The target was a GRAM domain-containing protein from Candidatus Bathyarchaeota archaeon.

Target sequence: MSERKLPLGETLIFEDSAKFIGGSTFLEAPLKGALVLTNQRIFFEEHVGRRDRRILIRLEVPLSILDQVKISRGGFLSRPVVTLIYRSKENTLEQPSFIVKDYDSWKASFSRVSIGGLRIA

Starting binder: SNEEYKKEMRKIKEPILFELEIAAYIVEEYLERTGGDDKEAEKILAKLEYRITRVQNEIEELAQ

Computed backbone of the complex, before any changes:
Amino acid sequence: MSERKLPLGETLIFEDSAKFIGGSTFLEAPLKGALVLTNQRIFFEEHVGRRDRRILIRLEVPLSILDQVKISRGGFLSRPVVTLIYRSKENTLEQPSFIVKDYDSWKASFSRVSIGGLRIA
Amino acid sequence: SNEEYKKEMRKIKEPILFELEIAAYIVEEYLERTGGDDKEAEKILAKLEYRITRVQNEIEELAQ
Repeated sequence: MSERKLPLGETLIFEDSAKFIGGSTFLEAPLKGALVLTNQRIFFEEHVGRRDRRILIRLEVPLSILDQVKISRGGFLSRPVVTLIYRSKENTLEQPSFIVKDYDSWKASFSRVSIGGLRIA
Repeated sequence: SNEEYKKEMRKIKEPILFELEIAAYIVEEYLERTGGDDKEAEKILAKLEYRITRVQNEIEELAQ
């Protein structure tokens, strides 16, 4: 609910509370924060501290390098999960996964940005 | 056939997914009842959640 400040020309599409649960060569799970999609990138902000929350961008993926997004609604005892699939600058295949709250909004939001060849599964 | 293979692989993976979900539920319940301050259990839960996600994605790919 805090208003996000983005660089000029970058537009917020959707954001949701998120828990990073793994799939990154460079970042250890778990981390709690927010997953944020803009017209240019998707990034994860860790919310650190309880009273004076600090916000740290821990993972950032330009849409231009994002190969696929998998969005699972969840199952019997599981919650919705967004998985980002891309190749890092270090040439590793990355598949970071985030438990999120709003499956339908994430699916709709990624559909809005998929015109450029992004696969959504 | 390829479709028969996919169906059989799903039958193998679905019980595995169920057992992982039960394990994660138990760890999550433990954390709720103990106030959520066991950091090693939080790491274990995240690993289970990640494995569940991978298996779910595999099952969904086999259904396509």

All structures and outcomes here come from computed predictions, and none was measured.

## Step 1: E42R and Y50K

On this prediction, E42R with Y50K would make binding much weaker, so the starting design remained the incumbent. Binder Y50, on helix 2, had rested against target I21, G22, G23 and S97, while binder E42 only grazed target P30. The variant could not be placed reliably. Glycines leave backbone exposed for a flat ring to cover, so losing the tyrosine was the likelier cause.

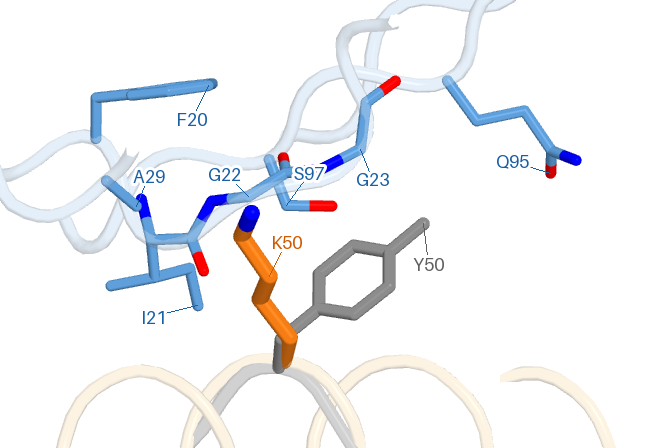
Y50K laid onto the earlier pose, with the old side chain gray, the new one orange, and target residues including I21, G22 and G23 blue. Here and below, any dashes link polar atoms that lie close in one sampled model; some don't hold up in repeat predictions, and the text doesn't count them.

## Step 2: K43V and R54M

Scoring of K43V with R54M placed the pair above the incumbent in predicted binding, and both edits were carried forward. Binder V43 brushed target A29 as well as P30, and position 54 exchanged a faint contact with target Q95 for equally faint ones with T83 and S97. Uncharged side chains may have suited these margins better, but such light contacts did not explain the gain or single out either edit.

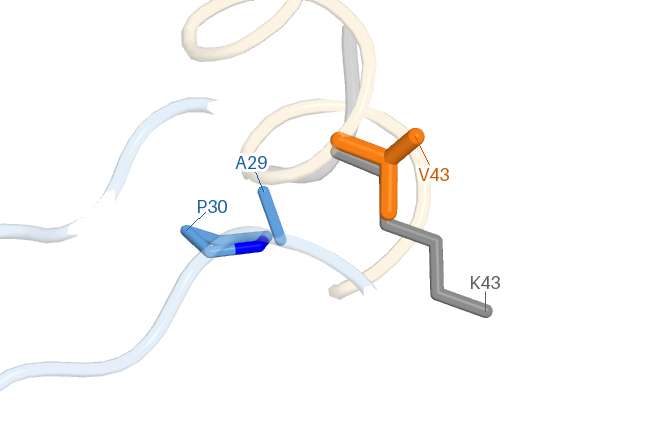
K43V beside target A29 and P30.

## Step 3: V43I and T53P

Here V43I with T53P lowered predicted binding, and neither was kept. Both positions retained their target partners, A29 and P30 for I43 and V81 for P53. Elsewhere, binder A46 gained contact with target I21, but binder E61 lost its salt bridge to target K70. Proline lacks a backbone hydrogen bond donor and may have distorted helix 2.

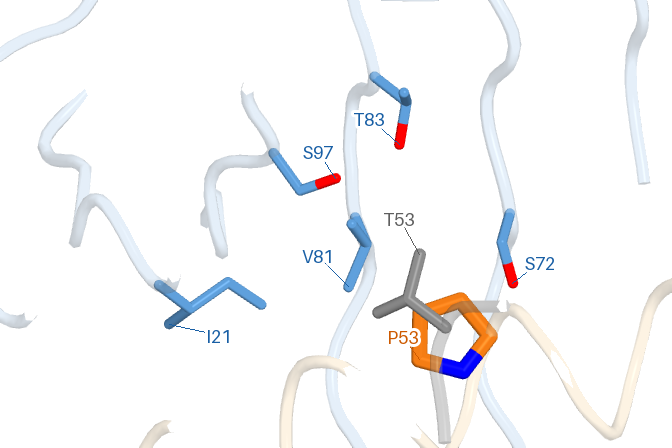
T53P near target S72, V81 and T83.

## Step 4: E21I and E42H

The prediction for E21I with E42H was weaker binding than the incumbent's. Binder E21, on helix 1, had lain against target L77 and S78 and hydrogen-bonded to the serine. Isoleucine, with no polar side-chain group, merely skimmed target F76 and L77. Binder position 42 stayed marginal, so the lost bond and packing offered the simpler explanation.

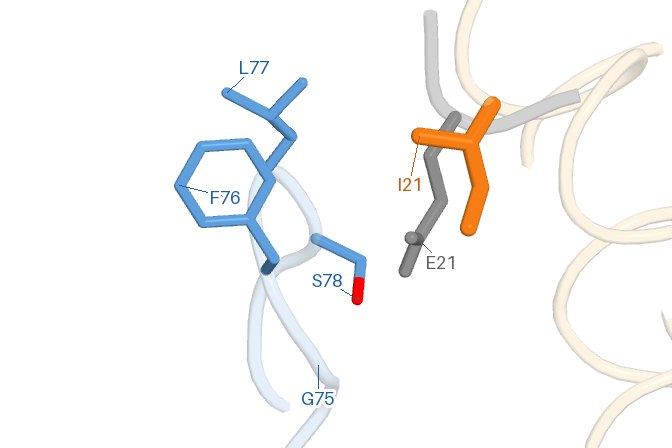
E21I beside target F76, L77 and S78.

## Step 5: M54H and E60V

Computed scoring put M54H with E60V below the incumbent. Binder H54 gave up methionine's light touch on target T83 and S97, while binder V60 reached target A121 from a position that had lacked a steady partner. This new contact with the end of the target chain was not enough to make the pair useful.

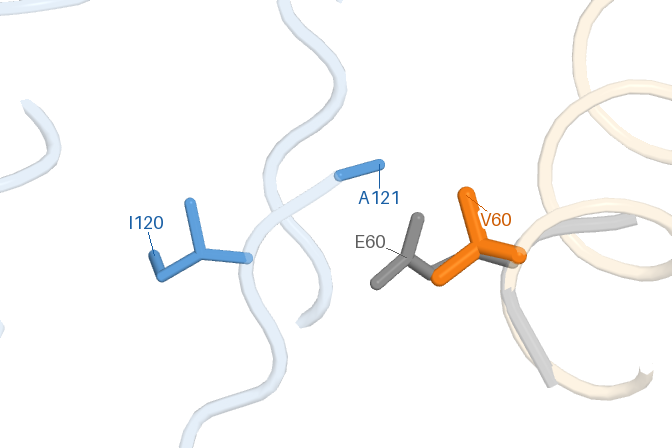
E60V near target I120 and A121.

## Step 6: E21R and E49M

Here E21R with E49M sharply lowered modelled binding. Binder R21 still met target L77 and hydrogen-bonded to S78. Binder M49 preserved the packing against target I21 and I99 but lost glutamate's salt bridges to K19 and R79. The missing charge was a plausible cause, and a new contact between binder A46 and target I21 did not rescue the variant.

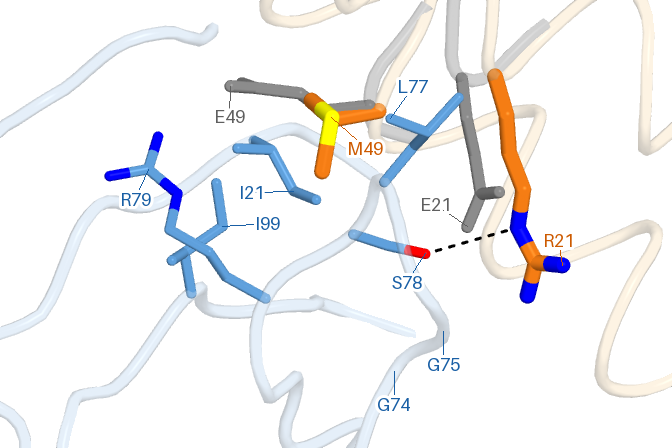
E21R and E49M with target I21, L77, S78, R79 and I99.

## Step 7: E49S and M54G

On this prediction, E49S with M54G would weaken binding greatly. No dependable bound arrangement emerged. Serine had neither the charge for target K19 and R79 nor, probably, the reach for I21 and I99. Glycine at binder position 54 may also have loosened the helix.

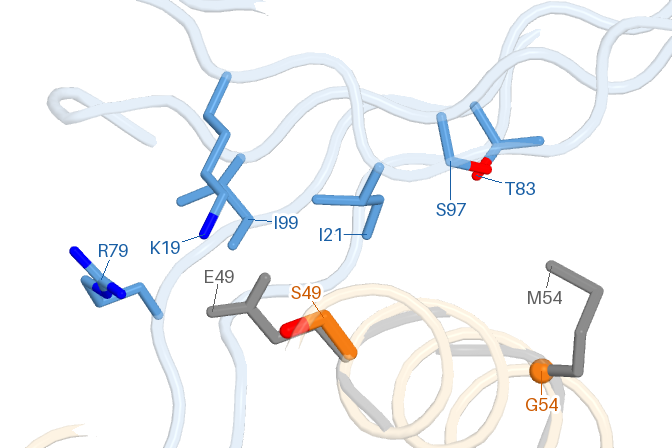
E49S and M54G overlaid on the earlier pose, near target K19, R79, T83 and S97.

## Step 8: M54H and E60F

Scoring of M54H with E60F left predicted binding below the incumbent's. Binder H54 again had no steady partner, while binder F60 lay against target R119, I120 and A121. Binder E61 switched its salt bridge from target K70 to R119. Both hydrophobic edits at position 60 had come with M54H, so their own effect remained unknown.

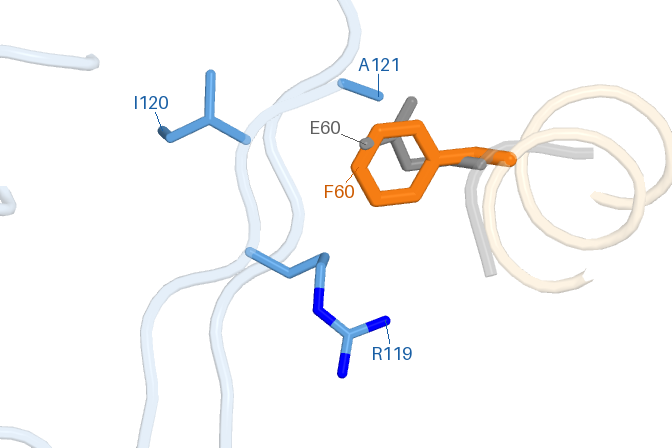
E60F beside target R119, I120 and A121.

## Step 9: E28V and Y50T

Here E28V with Y50T cut predicted binding severely, leaving no trustworthy model of the complex. Valine removed the charge that had paired binder E28 with target R79, and threonine was probably too small to cover target I21 through G23. Either loss could have mattered.

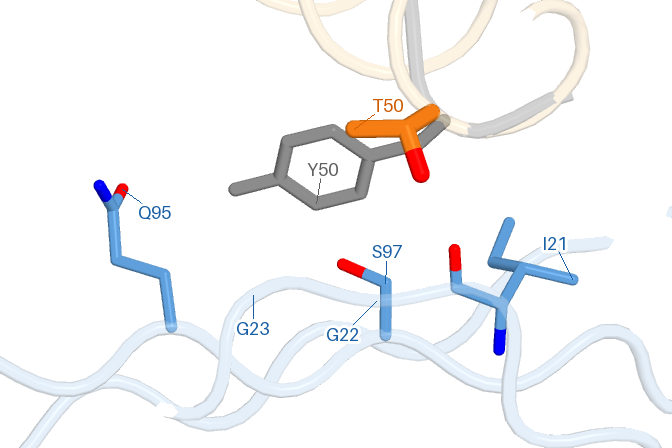
Y50T superimposed on the earlier pose, with target I21, G22, G23 and S97.

## Step 10: E21K and E29K

On this prediction, E21K with E29K would make binding stronger, and the variant became the incumbent, retaining V43 and M54. Where binder E21 had hydrogen-bonded to target S78, K21 bonded to the backbone of target F76 and lay along F76 and L77. Lysine's hydrocarbon stem and terminal amine plausibly suited a loop offering both nonpolar side chains and backbone carbonyls. Binder position 29 had no lasting contact before or after, though its charge reversal could have contributed.

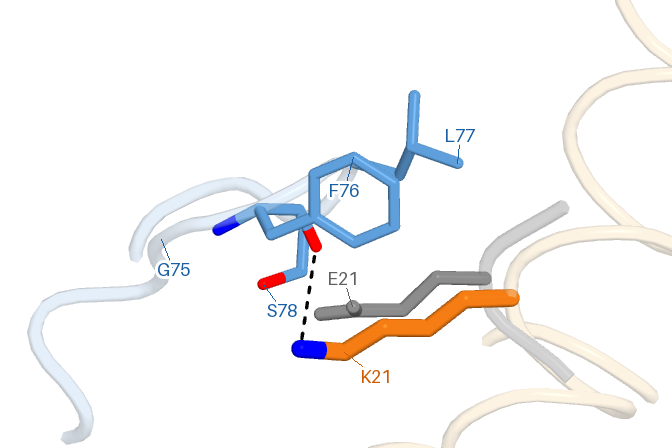
E21K beside target G75, F76, L77 and S78.

## Step 11: I22V and E49D

Computed scoring placed I22V with E49D below the new incumbent. Binder position 22 grazed target L77 either way. Binder D49 stayed against target I21 and I99 but lost the salt bridge to K19, the only one E49 still made in this incumbent. Aspartate is one carbon shorter, suggesting that the position needed reach as well as charge.

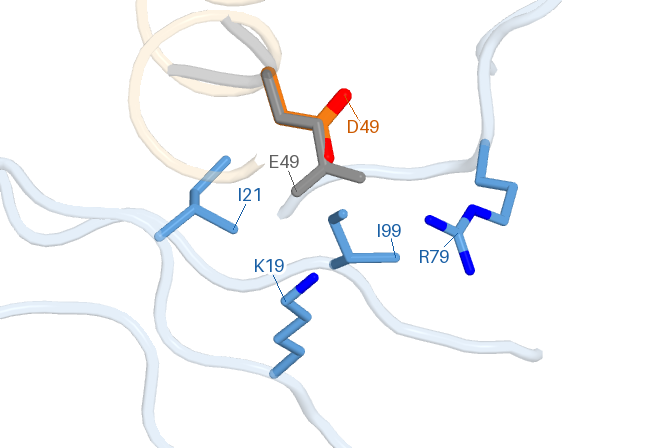
E49D among target K19, I21, R79 and I99.

## Step 12: E42K and Y50F

Here E42K with Y50F kept predicted binding about steady, and the incumbent stayed. Binder F50 preserved tyrosine's contacts and added target Q95, while binder K42 remained at the fringe of target P30. The ring therefore appeared to matter more than its hydroxyl. Tolerance of a positive charge at position 42 also pointed to Y50K as the problem in step 1.

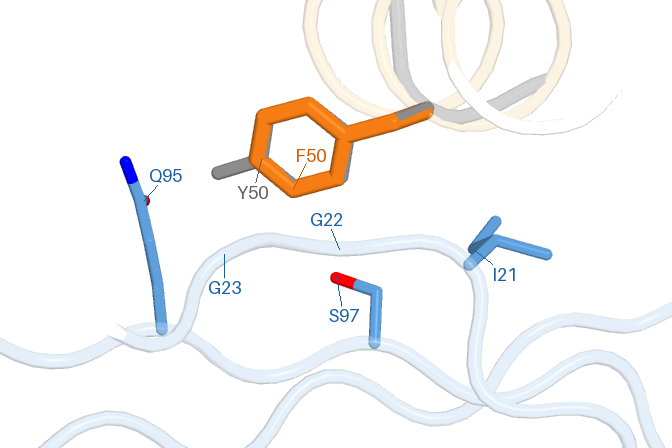
Y50F with target I21, G22, G23, Q95 and S97.

## Step 13: K21A and N57I

K21A with N57I was predicted to make binding weaker. Binder A21 still touched target F76 but lost the backbone hydrogen bond and the contact with L77. Binder I57 met target K70 as asparagine had, while neighbouring binder Q56 lost its hydrogen bond to target S72. Both helices thus gave up a polar contact, and either could have explained the decline.

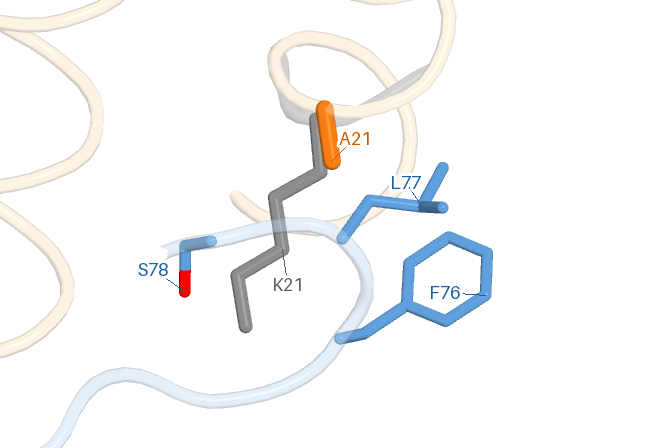
K21A near target F76, L77 and S78.

## Step 14: Y50N and E61Y

Scoring of the modelled complex put Y50N with E61Y below the incumbent. Binder N50 reached target I21 and G22 but no longer G23 or S97. Binder Y61 found nothing to replace the salt bridge to target K70. Reduced coverage and the missing charge pair may both have contributed.

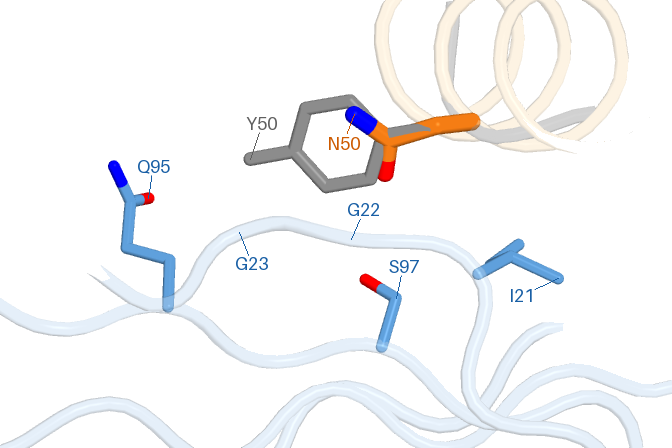
Y50N near target I21, G22, G23 and S97.

## Step 15: Y25E and Y50E

Here Y25E with Y50E lowered expected binding drastically, and the binder's placement became uncertain. The edits removed a ring from each helix, one against target L77 and the other over target I21 through G23. Carboxylates are costly to strip of water and probably suited these uncharged surfaces poorly.

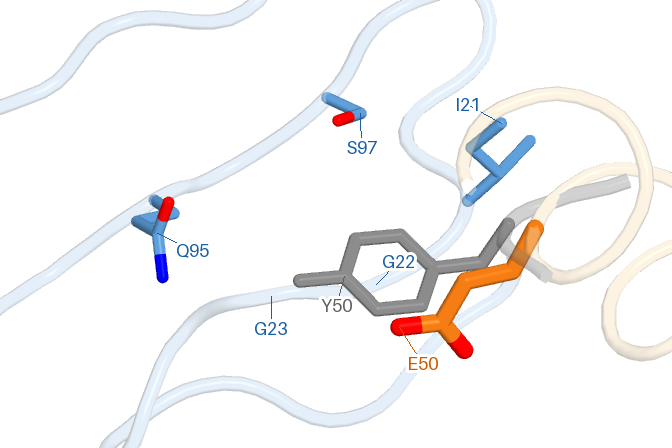
Y50E with target I21, G22, G23 and S97.

## Step 16: A46D and E61D

On this prediction, A46D with E61D would make binding far weaker. No reliable complex was available to inspect. Binder A46 had sat against target P30, where aspartate would bring bulk and charge to a nonpolar contact. Shortening binder E61 might also have strained its pairing with target K70.

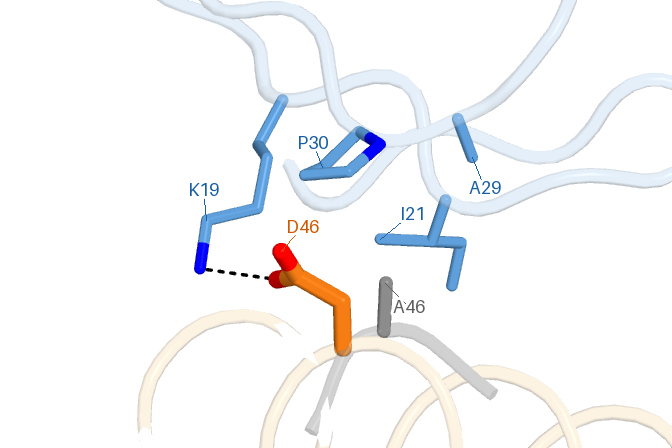
A46D near target K19, I21, A29 and P30.

## Step 17: E49K and Y50R

Computed scoring placed E49K with Y50R far below the incumbent, without a credible bound position. Lysine at binder position 49 would be expected to repel target K19, its former partner. Arginine next door replaced the neutral ring with another positive charge, probably compounding the mismatch.

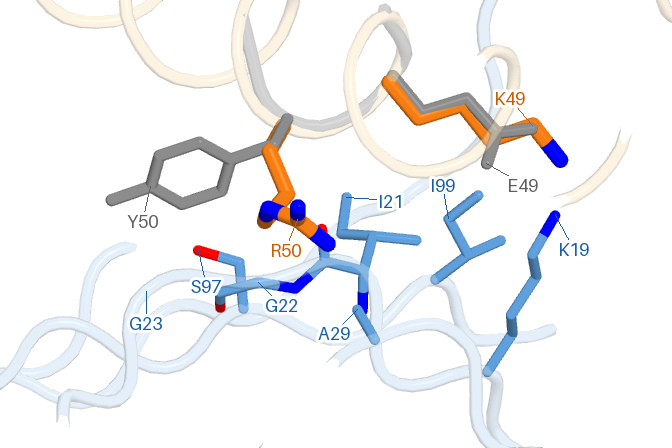
E49K and Y50R laid onto the earlier pose, near target K19, I21, G22 and G23.

## Step 18: A46L and M54S

Here A46L with M54S greatly reduced predicted binding, and the new contacts could not be established. Serine shortened a binder side chain that had lightly touched target T83, Q95 and S97, while leucine may have crowded target P30. Together with A46D, this suggested limited room at binder position 46, although neither edit was tested alone.

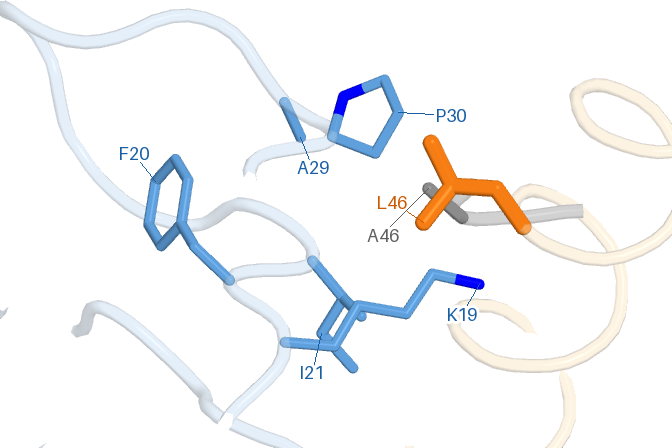
A46L beside target I21, A29 and P30.

## Step 19: Y50E and E61D

The prediction for Y50E with E61D was much weaker binding. Binder E50 touched target G22 and hydrogen-bonded to the G23 backbone but lost I21 and S97. Binder D61 bridged to both target K70 and R119, binder K21 gained a hydrogen bond to target S78, and binder E60 met target A121. These additions apparently could not replace the ring. That D61 could still reach target K70 also cast suspicion on A46D in step 16.

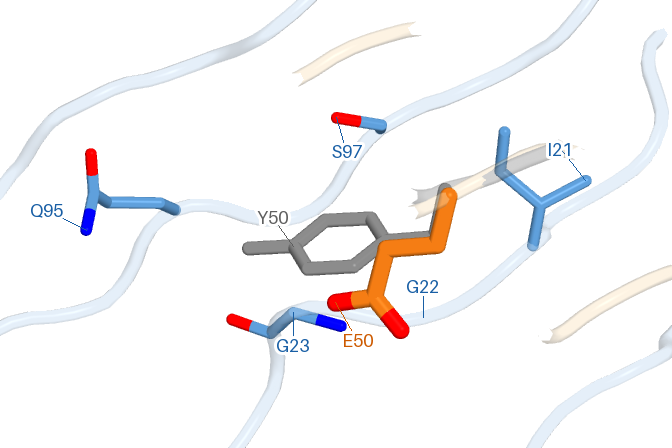
Y50E among target I21, G22, G23, Q95 and S97.

## The final design and the target's preferences

The best design was the incumbent from step 10, carrying E21K, E29K, K43V and R54M. Its predicted binding was far better than the starting design's, and its interface was modelled with confidence.

Final binder: SNEEYKKEMRKIKEPILFELKIAAYIVEKYLERTGGDDKEAEVILAKLEYRITMVQNEIEELAQ

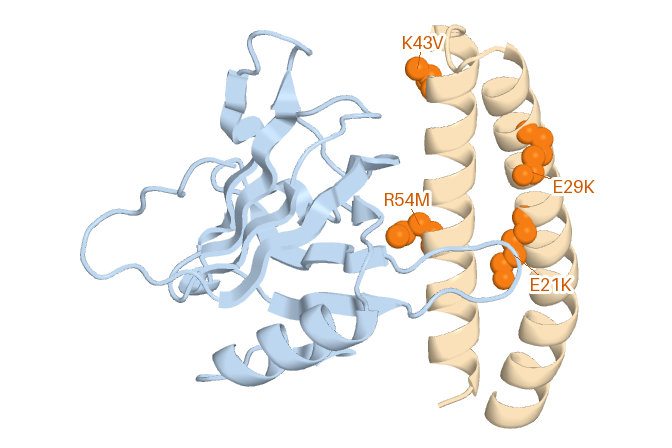
The final complex, with the target pale blue, the binder pale orange and side chains changed from the start as orange spheres.

On binder helix 2, the predictions favored an aromatic ring at position 50, tyrosine or phenylalanine, over target I21, G22, G23 and S97. Beside it they favored glutamate at 49, long enough to pair with target K19, and a small alanine at 46 against target P30. Uncharged V43 and M54 were preferred together at the margins. Binder T53, Q56, N57 and E61 completed this face against target V81, S72 and K70.

On helix 1, the favored combination was K21 with K29, the former hydrogen-bonding to the backbone of target F76. Binder F18 and Y25 covered target F76 and L77, and binder E28 paired with target R79.

The predictions disfavored variants with a nonaromatic residue at binder position 50, a shorter, neutral or positive one at 49, a larger one at 46, a nonpolar one at 21, or proline or glycine within helix 2. Extra contacts with target R119 through A121 never accompanied an improvement. Because every step changed two residues, these preferences for individual positions remained inferences.